Designing a minibinder against a universal stress protein

The starting design was an 85-residue minibinder, modelled with one strand and one helix lying against its target, a universal stress protein. Every structure and outcome here came from computation, not from an assay.

Target sequence: MGKIKKILFCTDFSNNSNWAFSYAVDLAKIYRAFLYIIHVISKGEYLDHISIYIPPDVYKKIEEENERYINESFKENCLPQLGDYKDYEFIIKQGTPFVEIIKFAKEKKVDIIMMGTHGKTALTHVLFGSTAENVVRKAPCPVLTIRHPSKQIDI

Starting design: MSFSDDDYAELRLPLPSPDGELEIEVSLSAPFTNPKQIDKMADLAFFALYMLARFSGDSPDAREIVARVLKEVADFLEEVKKRRK

Folding the sequences together gives this model.
Amino acid sequence: MGKIKKILFCTDFSNNSNWAFSYAVDLAKIYRAFLYIIHVISKGEYLDHISIYIPPDVYKKIEEENERYINESFKENCLPQLGDYKDYEFIIKQGTPFVEIIKFAKEKKVDIIMMGTHGKTALTHVLFGSTAENVVRKAPCPVLTIRHPSKQIDI
Amino acid sequence: MSFSDDDYAELRLPLPSPDGELEIEVSLSAPFTNPKQIDKMADLAFFALYMLARFSGDSPDAREIVARVLKEVADFLEEVKKRRK
């Protein structure tokens, strides 16, 4: 053991991602690795089509409010789990999630990618959507996915 | 475990948890010709053993579960080595 120095955890702040984050922190502590935590703001096709009708100052305010919500989500769901662990950085990107995740992983030369997911039963692999499937297939490094037992999501 | 293409490998480990079965999947899409990626896969497979130890505690089945996971990890790593060019 000993080659993992940079970990990239991908979050969409879903219950699965927030639950899985504790394992990313555990892995980071075991290896004394730097933990990158990435969230990608996915621009919907619909919003891109109507942005020309929104005054620039209103559009900027919408973006600022969204970024504030994302930072609050990090503080609520991730920061408590980090505890005293200091070797981390929270990263917000905009674009197509798997594209931005893979681009960041290459740029920082991360050693592994982690993400929470829920899988399809009776299949040979666990994927929760096109983001996870594309990351698994296209990543420059190993990907670890952690599936929440779906029966236990009551919230 | 599964290998669907020359450059894709997957290890699926069902682990016990208080609320049901926890699943961990370790995947590699990079070429197996890179020894550093194989070493990272091994590290992630052993992290699955850490997760098992965290959840199994003193259960009567803990030793059998650990033995099964160790065997699956060993078999996976051996298969990855066979596919190395």

The binder's second strand paired, backbone to backbone, with the target strand running from V143 to R147. Its first helix covered target I112, P142 and L144 and reached the target helix bearing Y23, D26, L27 and I30. Each round made substitutions in the template, the best design so far, and was judged against it.

Round 1 made E21F and D43F. Binder E21 had grazed target R147 and P149, while D43 lay against target M1, I4 and Y31 and hydrogen-bonded to the backbone of G2 and K3. The prediction flagged a large loss of affinity. No reliable pose emerged, though a ring at 43 could not have kept aspartate's hydrogen bonds.

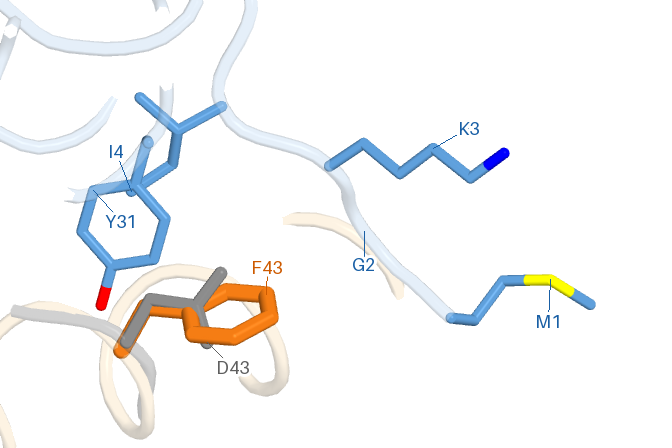
D43F beside target M1, G2, K3, I4 and Y31, with the old side chain gray, the new one orange and target residues blue. Here and below, any dashes link polar atoms that lie close in one sampled model; only those that persist from model to model count as bonds in the text.

Round 2 made M51I and D58P. Binder M51 had rested on target Y23, and D58, in a loop, had no lasting contact. The variant's predicted affinity increased, and it became the template. I51 stayed on Y23, and binder L22 and I24 reached target I146. A more rigid side chain or a stiffer loop may have helped.

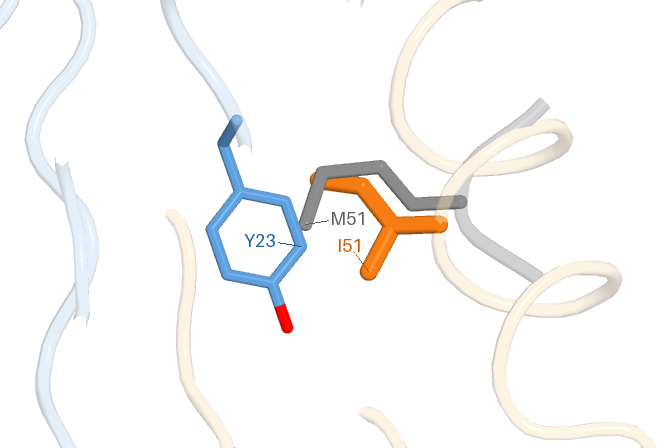
M51I beside target Y23.

Round 3 made I24L and S29A on the pairing strand. Binder I24 had touched target I146, and S29 had hydrogen-bonded to the backbone of target A139. In the model, the pair left binding no better or worse, and the template stood. L24 met target L144 and A29 met target R137, so new packing perhaps offset the missing bond.

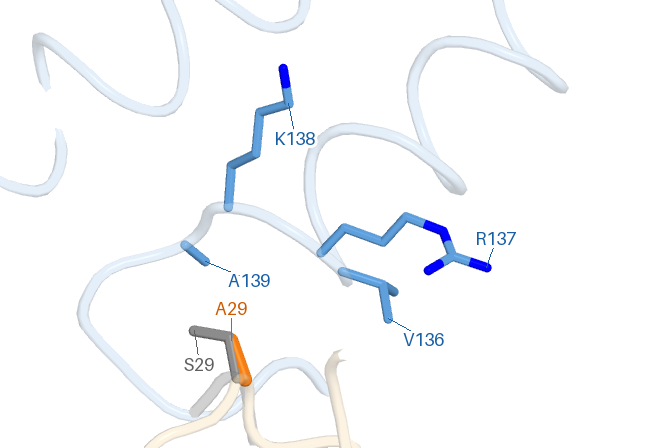
S29A beside target V136, R137, K138 and A139.

Round 4 made E23R, V26I and K40L. Binder E23 had formed a salt bridge with target R147, V26 had rested on target L144, and K40 had touched target P142 and bridged to D111. Predicted binding was higher, and this became the template. R23 kept its backbone pairing with R147 despite the like charge, I26 stayed on L144, and L40 added target I4. Extra nonpolar packing plausibly outweighed the lost salt bridges.

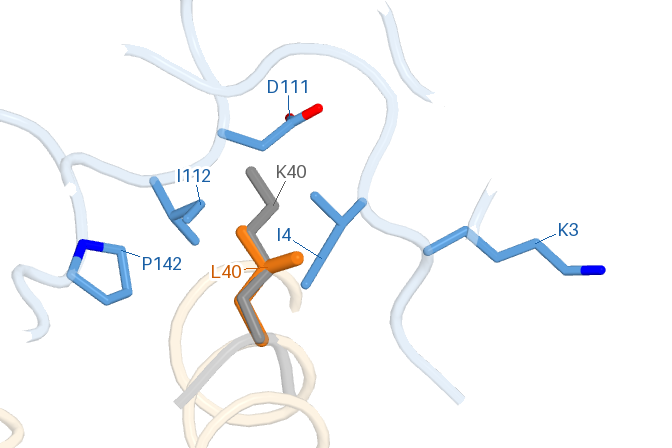
K40L beside target K3, I4, D111, I112 and P142.

Round 5 made L22E and S27V. Binder L22 had nestled against target W19, I146 and P149, while S27 touched target V136 and paired with V143. With both in place, modelled binding was far weaker than the template's. The strand slipped register, pairing V27 with target T145 and carrying E22 to target H148 and K151. A charge probably suited the leucine's nonpolar site poorly.

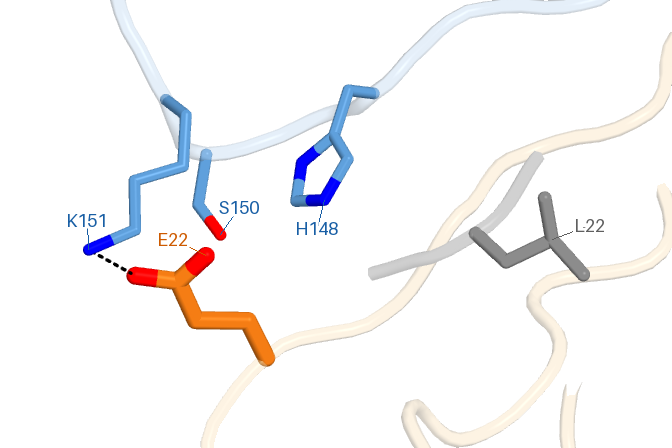
L22E beside target H148, S150 and K151, with the old binder laid onto the new pose.

Round 6 made D43E and Y50F. Binder D43 had touched target G2 and I4 and hydrogen-bonded to Y31, and Y50 had hydrogen-bonded to target D26. The predicted outcome was a loss of binding. E43 kept the bond to Y31, but F50, lacking a hydroxyl, left D26 for target I30. That missing bond was a plausible cause.

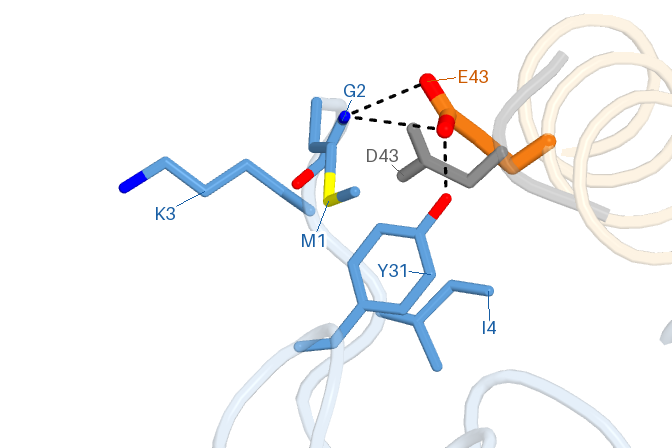
D43E beside target M1, G2, K3, I4 and Y31.

Round 7 made S17D, S27I and D43R. Binder S17 had brushed target P149, S27 had sat by target V136 and V143, and D43 by target G2, I4 and Y31. The model flagged a steep drop in affinity and settled on no dependable pose. Isoleucine may have crowded the strand, or arginine may have been repelled by target K3.

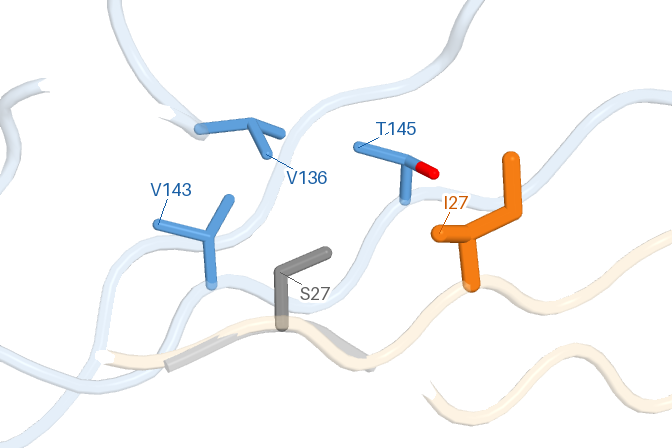
S27I beside target V136, V143 and T145, with the variant laid onto the earlier pose.

Round 8 made R23E and D39E. Binder R23 had lain along target R147, and D39 had scarcely reached target G2. Computed affinity decreased. E23 restored the salt bridge, yet binder I51 lost target I146, and F55 lost target W19 and P149. Pairing opposite charges evidently did not guarantee a better interface.

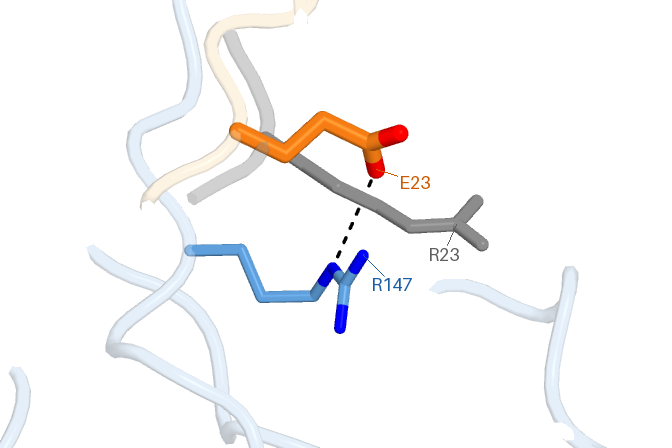
R23E beside target R147.

Round 9 made E25R and I26D. Binder E25 had paired with the backbone of target T145, and I26 had covered target L144. In the model, the pair left the binder far worse at binding, with no trustworthy pose. Burying aspartate against leucine was the likelier problem, since a charge there would give up water without gaining a partner.

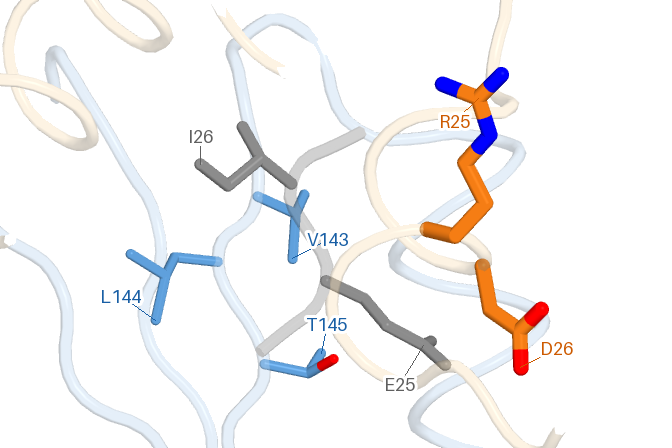
E25R and I26D beside target V143, L144 and T145, with the variant laid onto the earlier pose.

Round 10 made F55V and E72D. Binder F55 had leaned on target W19 and P149, while E72, on the second helix, had no regular contact. Predicted binding was higher, and the variant became the template. V55 only skimmed the target, but binder I24 regained target I146, and D5 bridged to target R137. Removing the ring may have let the binder settle, although E72D was never tested apart from it.

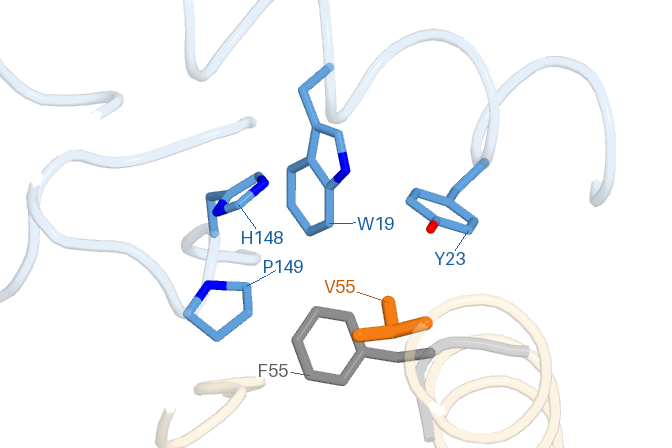
F55V beside target W19, Y23, H148 and P149.

Round 11 made E10T and A30G. Binder E10 had formed a salt bridge with target K120, and A30 had no persistent contact. With these in place, modelled binding was about the same, so the template stayed. Neither new residue held the target, and binder D5 and D7 lost their bridges to target R137, suggesting these outlying charge pairs were dispensable.

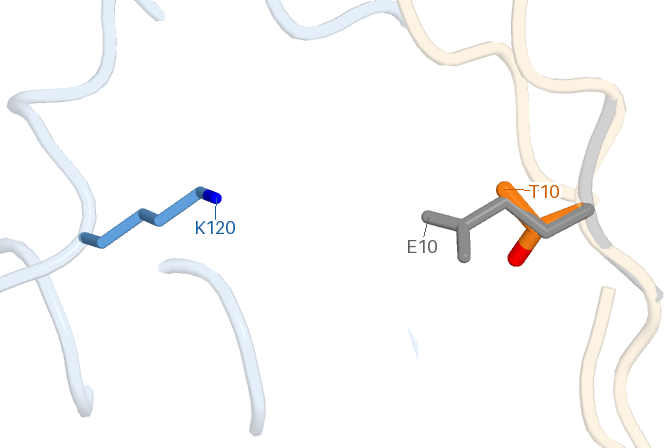
E10T beside target K120.

Round 12 made N34T and D61S, at binder loop positions with no stable target contact. The computed outcome was a large loss of binding. Neither new residue engaged the target, and although contacts shifted elsewhere, they did not explain the drop.

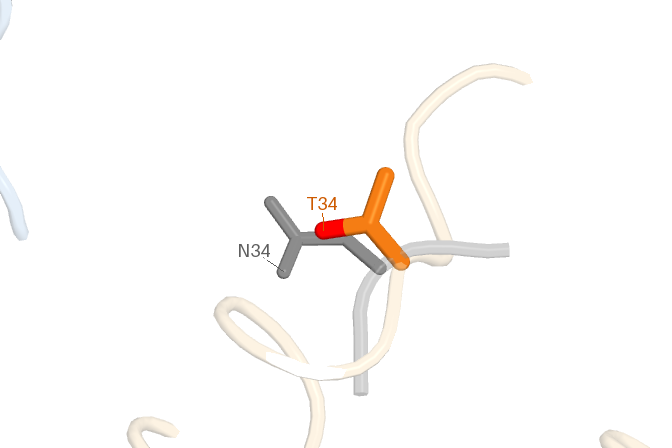
N34T, with no target residue close enough to draw.

Round 13 made S17K and Y50G. Binder S17 had grazed target P149, and Y50 had packed against and hydrogen-bonded to target D26. The prediction flagged a loss of affinity. K17 brushed target Q152, G50 held nothing, and the strand pairing shifted. As in round 6, the bond to D26 was gone, and glycine may also have loosened the helix.

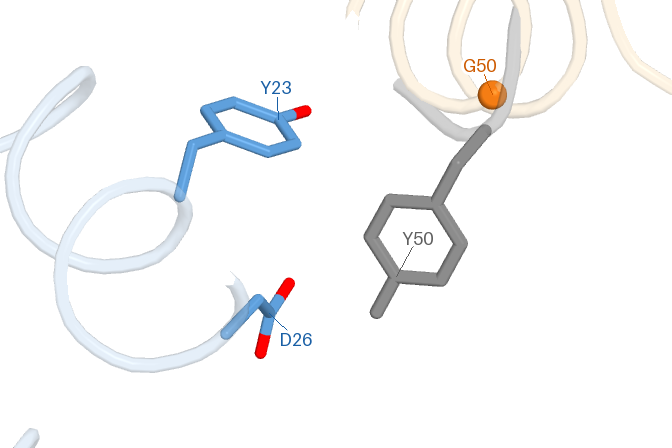
Y50G beside target Y23 and D26.

Round 14 made S27T and S29V. Binder S27 had sat by target V136 and V143, and S29 had bonded to the backbone of target A139. Predicted affinity fell sharply. T27 kept the serine's contacts, while V29 traded its bond for contact with target C141. Since alanine had been tolerated at 29, branched bulk seemed a likelier cause than the lost bond alone.

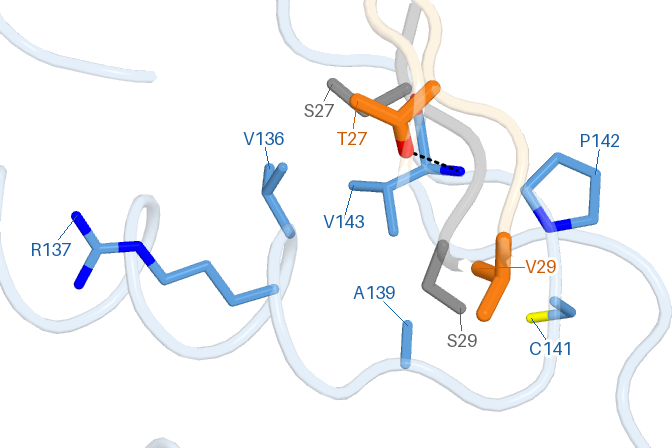
S27T and S29V beside target V136, R137, A139, C141, P142 and V143.

Round 15 made A30G and S56I, at binder positions lacking steady contact. In the model, they left the binder worse at binding. Neither gained a contact, and binder I24 lost target L144. A30G had been tolerated in round 11, so suspicion fell on S56I, for reasons the contacts left unclear.

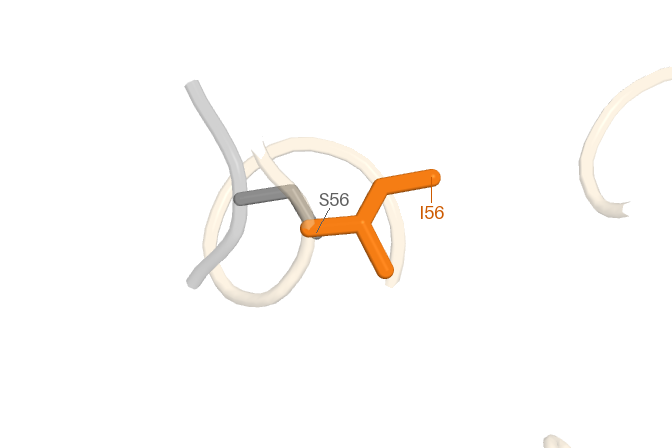
S56I, with no target residue close enough to draw.

Round 16 made S4D, S27T and R54D. Binder S4 had no fixed partner, S27 had adjoined target V136 and V143, and R54 had touched target Y23, hydrogen-bonded to S22 and bridged to D26. Predicted binding was lower. D4 grazed target R137, T27 lost its backbone pairing, and D54 bonded to Y23 but gave up S22 and D26. Placing an acid near target D26 probably contributed.

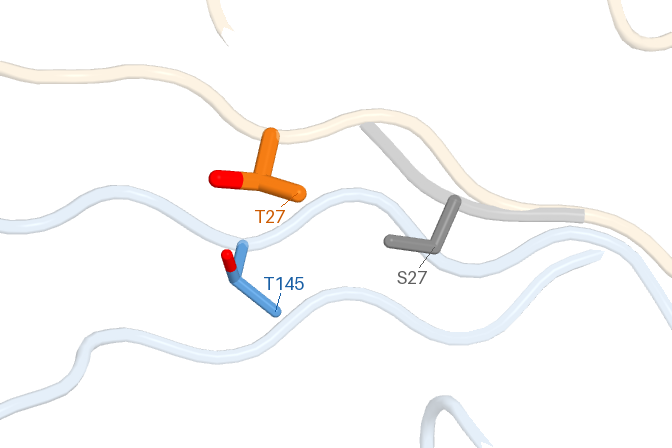
S27T beside target T145, with the old binder laid onto the new pose.

Round 17 made S27T, S29V and E78D. The binder's serines had contacted target V136, V143 and A139, while E78 had no lasting contact. With all three in place, modelled binding was far weaker than the template's. T27 stayed paired, V29 only skimmed V136, and binder Y8 lost V136. Echoing round 14, this pointed to the shared pair rather than E78D.

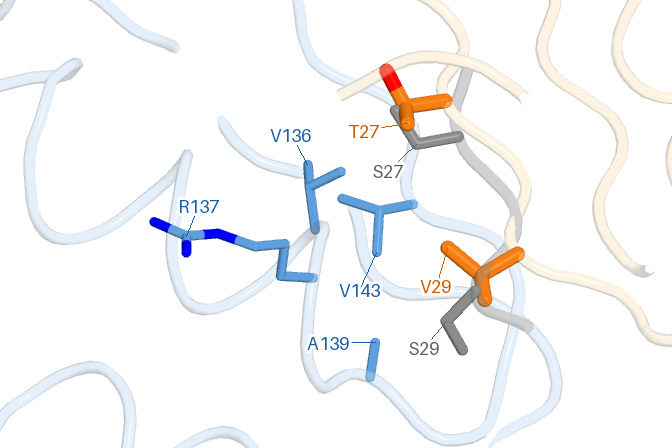
S27T and S29V beside target V136, R137, A139 and V143.

The best design was therefore the round 10 template, predicted to bind far better than the start. It carried E23R, V26I, K40L, M51I, F55V, D58P and E72D, none of which was tested alone.

Final design: MSFSDDDYAELRLPLPSPDGELRIEISLSAPFTNPKQIDLMADLAFFALYILARVSGPSPDAREIVARVLKDVADFLEEVKKRRK

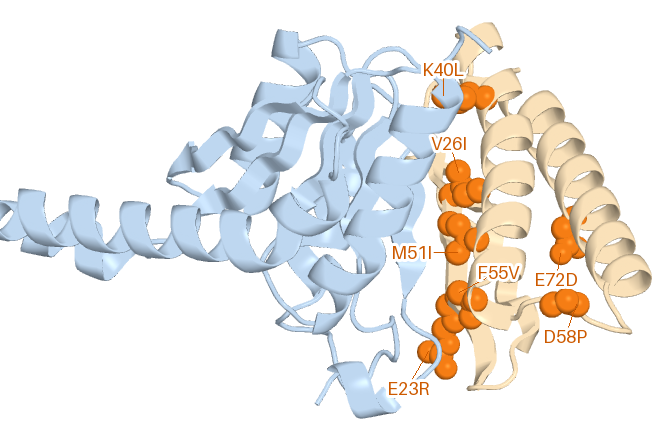
The final complex, with the target pale blue, the binder pale orange and side chains that differ from the start as orange spheres.

The predictions favored a binder strand paired in register with target V143, T145 and R147 through binder positions 27, 25 and 23. They favored nonpolar side chains at binder 22, 24 and 26 over target I146 and L144, leucine at 40 against target I4 and P142, isoleucine at 51 on target Y23, and compact valine at 55. Binder M41, L44 and F47 completed the nonpolar face but were never varied. Around it, the preferred designs kept binder Y50 and R54 bonded to target D26, aspartate at 43 near target K3, and small residues at 27 and 29.

Substitutions to avoid, with the caution that each came in company, were charges at binder 22 or 26, branched side chains at 27, valine at 29, and replacements for D43, Y50 or R54. Overall, the predictions favored strand pairing and nonpolar fit over salt bridges to target D111, K120 or R147.